# Side-chain replacements in a minibinder against a Magnetococcus UPF0033 protein

The target was a UPF0033 domain-containing protein from Magnetococcus.

Target sequence: MTTQFALDHITPDHSVDASNLLCPMPILKAESAMMEVKRGGVLEVRATDRGITKDLPAWSDVNGHQFLGFKEEGNLFIGLVRKG

Starting binder sequence: PSVESMIKMVLFLVKILAKRGEDHKKGAEMVIDYLKEYLEDFSDEDLKEFYESLKEHAKNMENENEKEALEYIISFLEEYIKKRNQ

Co-folded model of the target and the binder:
């Protein structure tokens, strides 16, 4: 898992806002948004549901993506995933 | 999306719904709303394959919360297929 400092140097190719949404909406939004990302590109997922910290890595793994890590800004979890 | 990818997505979503202990019926309805965007693109054969595959997975599930969520989605699909065949 990459540290937050290292993650700050990654510019995402696409960002989806799933703040204030409950399970399973953050994952559904990530799935739809990833369709627009090129292979090797980075998707940013912004969520407030703390369950995302487990679900996004699991989702990335089953879909052959590379989970890069989470950044936190207040109550916001910002996950970064590289499309495999 | 392919039938195979949609099966995998539904099964993944059902697992996270069950794991969270949240109202999995409400979560399953969100999954249904997501599926509606894609179901009209399925051929009759693909739709039947999708439905039958999910039924087979539900039959083999040991986790009652996963099974309940999946069966809720399967009931929607059964109704959808009946309407489409009219």
């Amino acid at each position: 898992m990459t540290t937050q400092f290292a993650l700050d140097h990654i510019t995402p190719d696409h960002s989806v806002d799933a703040s204030n949404l409950l399970c399973p909406m953050p994952i559904l939004k990530a799935e739809s948004a990833m369709m627009e990302v090129k292979r090797g590109g980075v998707l940013e997922v912004r969520a407030t549901d703390r369950g995302i910290t487990k679900d996004l890595p699991a989702w990335s793994d089953v879909n052959g993506h590379q989970f890069l890590g989470f950044k936190e800004e207040g109550n916001l979890f910002i996950g970064l995933v590289r499309k495999g | 999306p392919s039938v195979e990818s949609m099966i995998k997505m539904v099964l993944f979503l059902v697992k996270i719904l069950a794991k969270r202990g949240e109202d999995h019926k409400k979560g399953a309805e969100m999954v249904i709303d997501y599926l509606k965007e894609y179901l009209e693109d399925f051929s009759d054969e693909d739709l039947k394959e999708f439905y039958e595959s999910l039924k087979e997975h539900a039959k083999n599930m040991e986790n009652e919360n996963e099974k309940e969520a999946l069966e809720y989605i399967i009931s929607f699909l059964e109704e959808y297929i009946k309407k489409r065949n009219q």

Every structure and every effect on binding described here was predicted by computation, not measured.

## L to A at position 17 and E to V at position 22

These replacements, in the binder's first helix and the following loop, scored far below the starting design. Binder L17 had rested against target C23 and P24, while E22 had no steady partner. The mutant could not be placed reliably on the target, so the starting design remained the current lead.

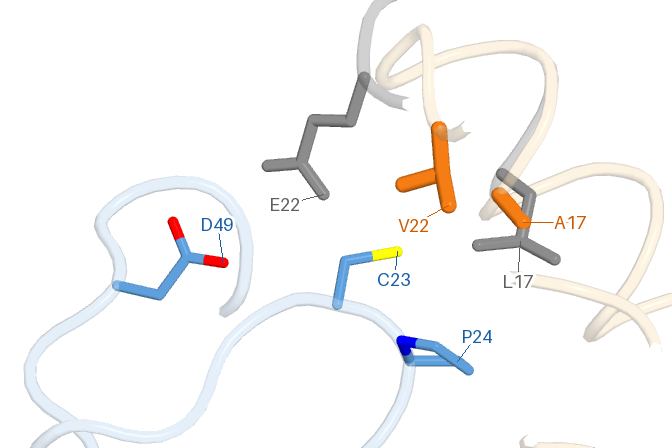
L to A at position 17 and E to V at position 22, with old side chains gray, new ones orange, and target C23, P24 and D49 blue. Dashes in these pictures mark polar contacts in a single prediction; some don't hold up in repeat predictions, and the text doesn't count them.

## Y to Q at position 38

This replacement in helix 2 was predicted to boost binding. The tyrosine had leaned on target M35, which the smaller, polar glutamine only grazed, and binder L17 lost contact with target C23. These contacts did not explain the gain. The mutant became the current lead, carrying Q38 forward.

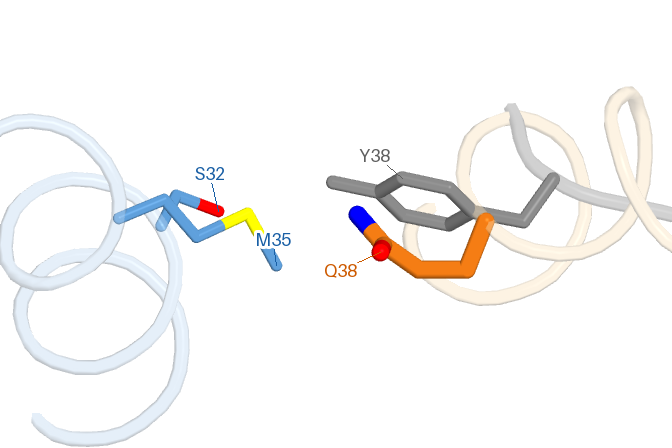
Y to Q at position 38, beside target S32 and M35.

## L to A at position 13 and Y to F at position 34

Computed binding went down sharply with this pair. Binder L13 in helix 1 and Y34 in helix 2 had both covered target L28, with Y34 also reaching target E31. No dependable arrangement of the complex emerged, leaving the two effects unresolved.

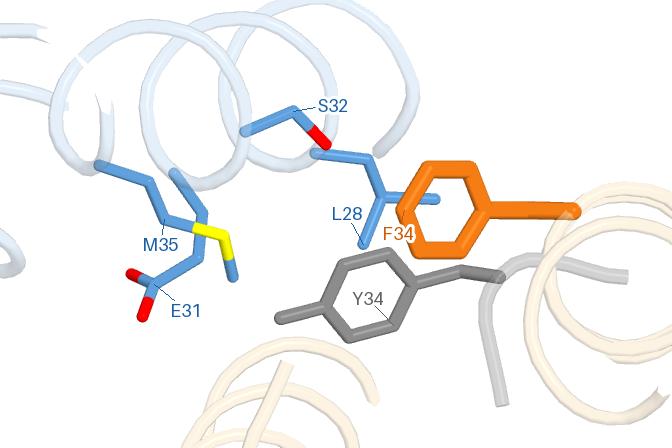
Y to F at position 34, near target L28, E31, S32 and M35.

## L to A at position 17

Alone, this replacement was predicted to diminish binding. Alanine still met target P24, but binder R20 traded its salt bridges with target D49 and D55 for a hydrogen bond to the backbone of target C23. The bulkier leucine may have helped position that arginine.

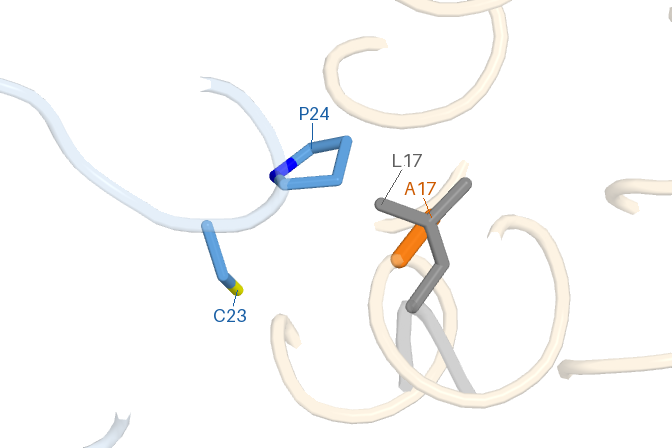
L to A at position 17, beside target C23 and P24.

## M to N at position 9 and L to A at position 13

The modelled interface deteriorated greatly with these helix 1 replacements. Binder M9 had touched target E31 and W59, whereas N9 kept only the glutamate, adding a hydrogen bond to it. Binder A13 met target P24 instead of L28, suggesting that a methyl group could not replace leucine's hydrophobic packing.

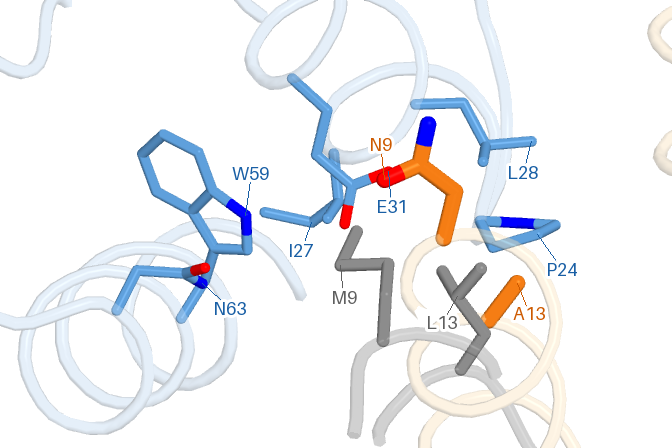
M to N at position 9 and L to A at position 13, with target P24, L28, E31 and W59.

## S to R at position 5, L to A at position 17 and E to V at position 22

This mutant scored below the current lead. Two previously unengaged binder positions found partners: R5 in helix 1 formed a salt bridge with target E31, and V22 settled against target C23. Binder A17, however, only brushed target C23 and P24, and losing leucine's packing perhaps outweighed both additions.

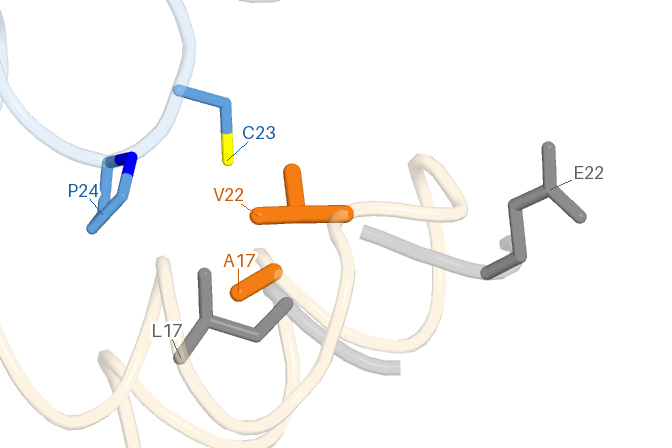
L to A at position 17 and E to V at position 22, near target C23 and P24.

## S to R at position 5 and M to N at position 9

This mutant was predicted to bind worse. Both new side chains hydrogen-bonded to target N63, and binder Y34 to target E31, while position 9 lost target W59. Extra hydrogen bonds may have bought little, since polar groups must shed water to form them.

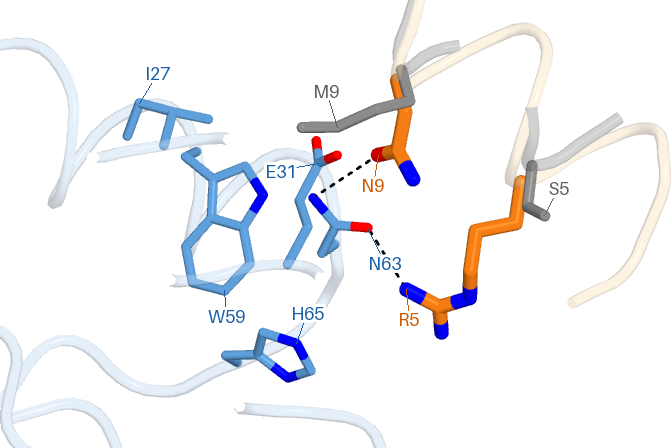
S to R at position 5 and M to N at position 9, with target E31, W59 and N63.

## V to E at position 31 and Y to I at position 34

These helix 2 replacements scored far below the current lead. Binder V31 had lightly touched target P24 and L28, and Y34 had covered target L28 and E31. The mutant had no reliable bound position. A charge beside that nonpolar surface, loss of the aromatic ring, or both could have been responsible.

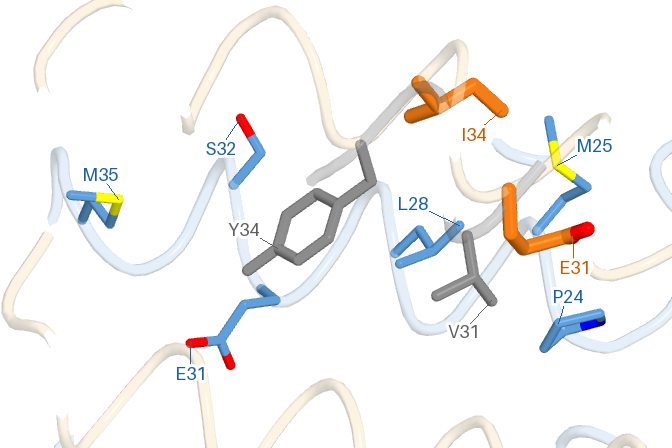
V to E at position 31 and Y to I at position 34, near target P24, L28 and E31.

## S to R at position 5, M to N at position 9 and L to A at position 17

Computed binding fell steeply with this combination. Binder R5 hydrogen-bonded to the backbone of target N63, and binder N9 to target E31 and N63. Meanwhile A17 lost its hold on target P24, and binder R20 again gave up both salt bridges, losses that the new bonds apparently could not offset.

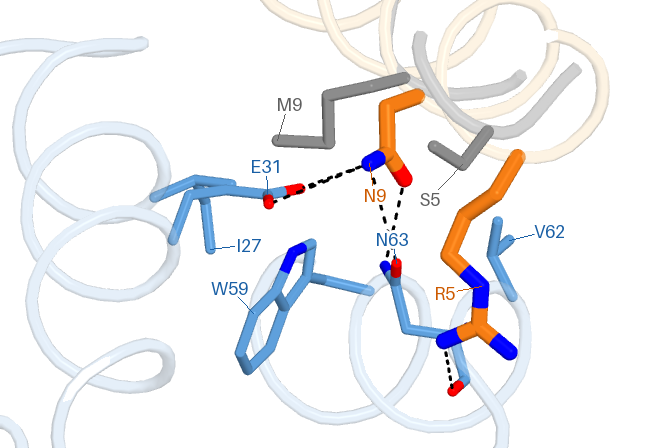
S to R at position 5 and M to N at position 9, beside target E31, V62 and N63.

## M to D at position 30, V to I at position 31 and Y to F at position 34

The modelled interface improved with these helix 2 replacements. Binder D30 kept methionine's contacts with target P24 and M25, and F34 kept tyrosine's with target L28 and E31. The larger binder I31 pressed against target P24, which valine had only skimmed. Elsewhere, binder R20 lost its salt bridge with target D49, and M9 and L17 each lost a contact. Closer nonpolar packing may have helped, but no replacement was isolated. All three entered the current lead.

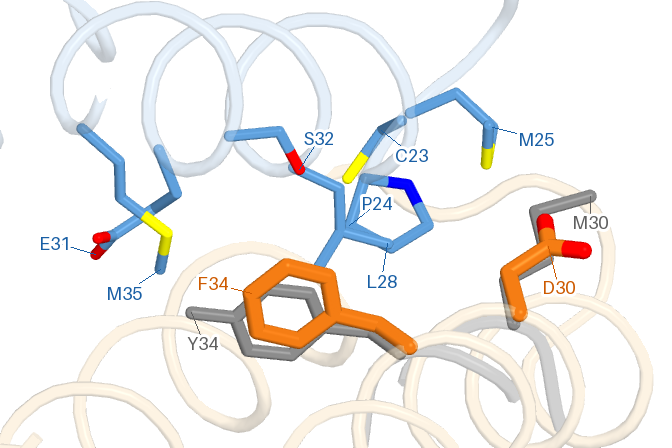
M to D at position 30 and Y to F at position 34, with target P24, M25, L28 and E31.

## M to N at position 9 and E to V at position 22

This mutant was predicted to bind better and became the current lead. Binder N9 retained contact with target E31 and added a hydrogen bond to target N63. Where E22 had grazed target L22, V22 lay against target C23, plausibly a good nonpolar match. Binder L17 also regained target P24. Both replacements had appeared in poorer mutants, so their value seemed to depend on the accompanying residues.

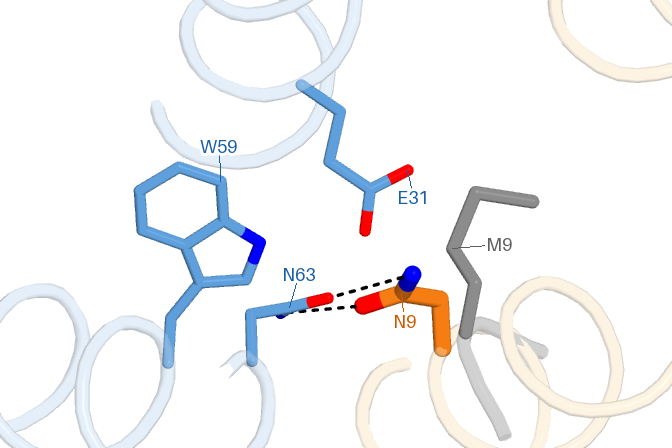
M to N at position 9, near target E31, W59 and N63.

## P to S at position 1 and L to A at position 17

Together, these replacements were predicted to diminish binding greatly. The binder's first residue lost its faint contact with target M35. Although A17 still met target P24, binder N9 left target E31 and N63, and R20 moved its backbone hydrogen bond from target G51 to C23, suggesting a wider rearrangement.

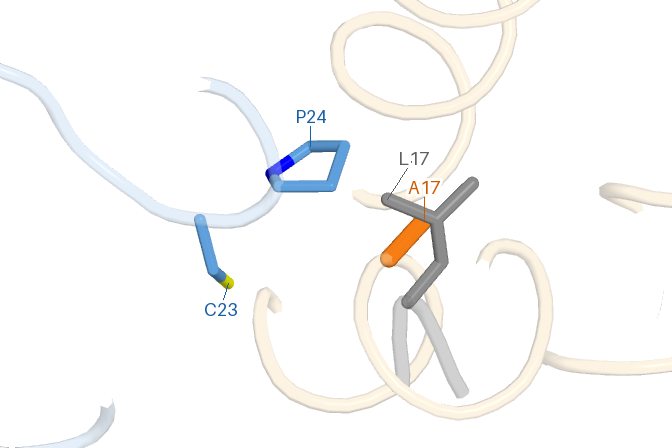
L to A at position 17, with target C23 and P24.

## F to L at position 12 and L to I at position 13

This helix 1 pair scored far below the current lead. Binder F12 had spanned target I27, A58, W59 and V62, and leucine missed the first of these. I13 kept target I27 and L28 and added P24, but binder I16 lost target C23 and I27. Both replacements remained hydrophobic, so shape probably mattered here.

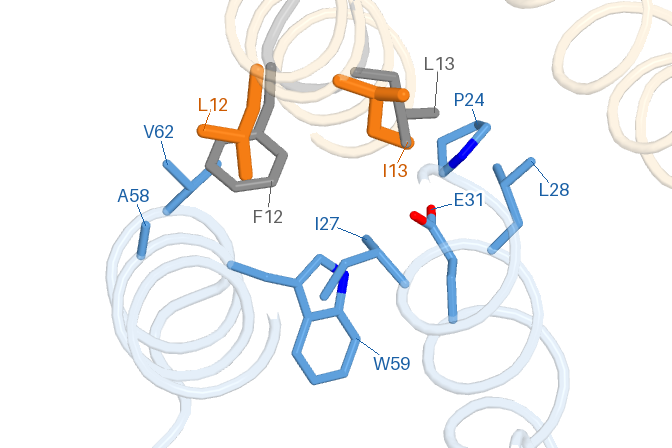
F to L at position 12 and L to I at position 13, among target I27, L28, A58, W59 and V62.

## D to F at position 30

Computed binding dropped markedly with this single replacement. Phenylalanine touched target P24 and M25 as aspartate had, while binder F34 lost target S32. That small change did not explain so large a drop, though the rigid ring may have fitted poorly.

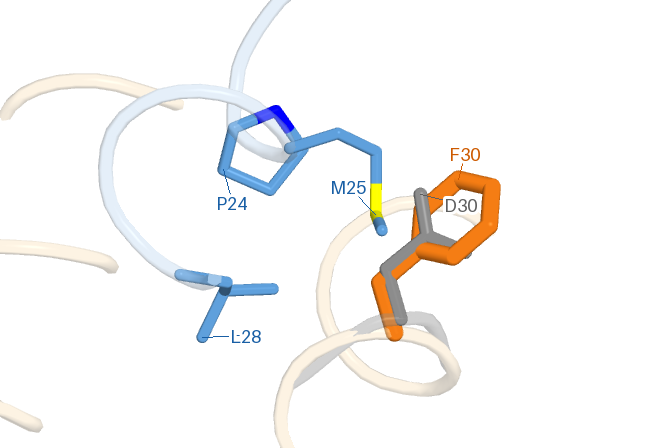
D to F at position 30, beside target P24, M25 and L28.

## L to A at position 13 and N to A at position 65

This mutant was predicted to bind much worse. Binder position 13 exchanged target I27 for P24, while binder D30 lost target P24 and F34 lost target M35. Position 65, in helix 4, had no steady target contact either way, making the shortened leucine the likelier cause.

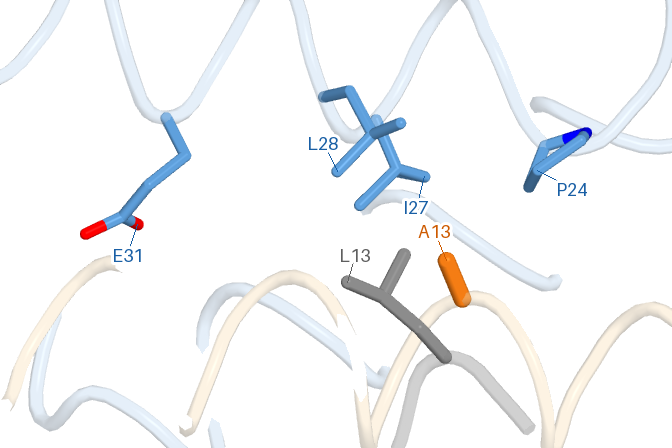
L to A at position 13, near target P24, I27 and L28.

## L to A at position 13

With this replacement alone, the modelled interface deteriorated severely. Alanine touched target P24 and L28 but no longer I27, and binder N9, L17 and V22 each lost an interaction. Leucine therefore appeared to seat helix 1 for its neighbours as well as supplying its own packing.

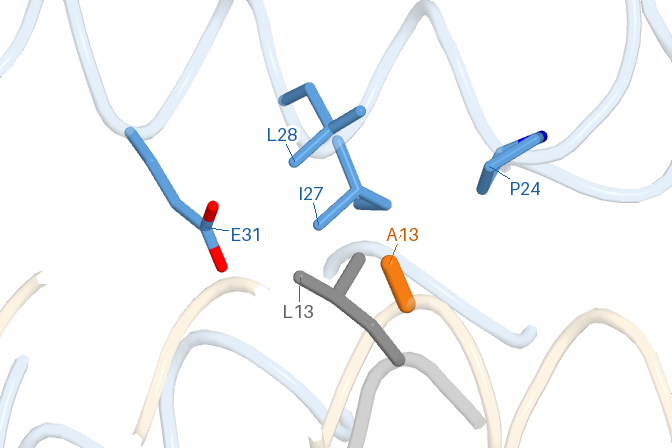
L to A at position 13, with target P24, I27, L28 and E31.

## S to R at position 5

Computed binding was essentially unchanged by this replacement. Arginine lay against target N63, which serine had only brushed, while binder N9 lost contact with target E31, possibly an even trade. The current lead kept its serine.

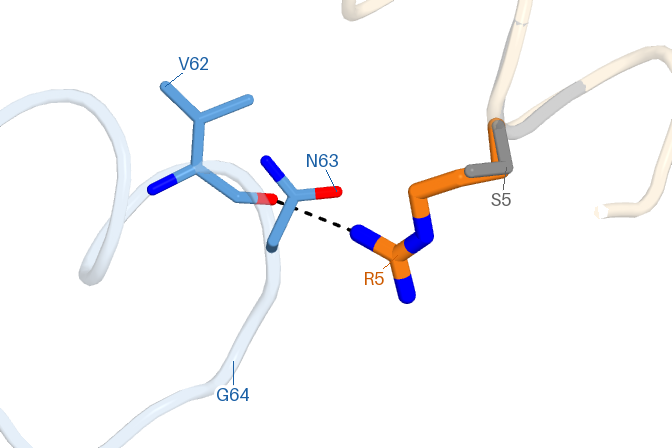
S to R at position 5, beside target V62, N63 and G64.

## What the target wants from a binder

The best design carried N9, V22, D30, I31, F34 and Q38, and was predicted to bind far better than the start, with a confidently modelled interface.

Final binder sequence: PSVESMIKNVLFLVKILAKRGVDHKKGAEDIIDFLKEQLEDFSDEDLKEFYESLKEHAKNMENENEKEALEYIISFLEEYIKKRNQ

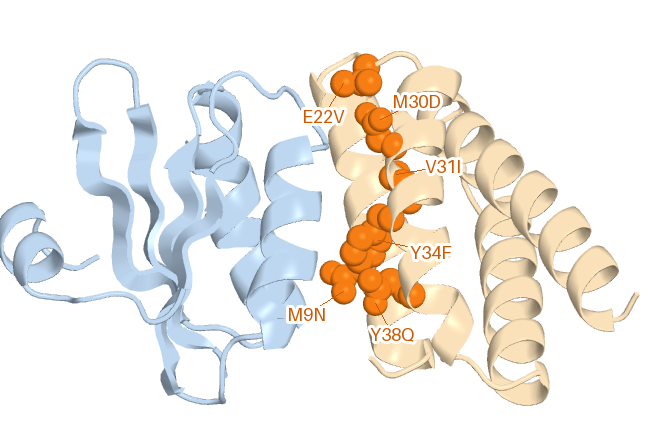
The final complex, with the target pale blue, the binder pale orange and side chains that differ from the start as orange spheres.

The predictions favored a well-fitted hydrophobic face on binder helix 1: aromatic F12 against target I27, A58, W59 and V62, L13 against target I27 and L28, I16 against target C23 and I27, and L17 against target P24. Polar binder residues flanked it, with N9 hydrogen-bonding to target N63 and R20 engaging target D55 and the G51 backbone.

Beyond that helix, they favored nonpolar V22 by target C23, compact D30 by target P24 and M25, nonpolar I31, aromatic F34 over target L28, and glutamine rather than tyrosine at position 38 by target M35. Of the retained replacements, only Q38 was introduced alone.

The predictions argued against alanine at positions 13 or 17, phenylalanine at 30, and the binder combinations L12 with I13 and E31 with I34. Additional polar contacts did not make up for shortening either leucine.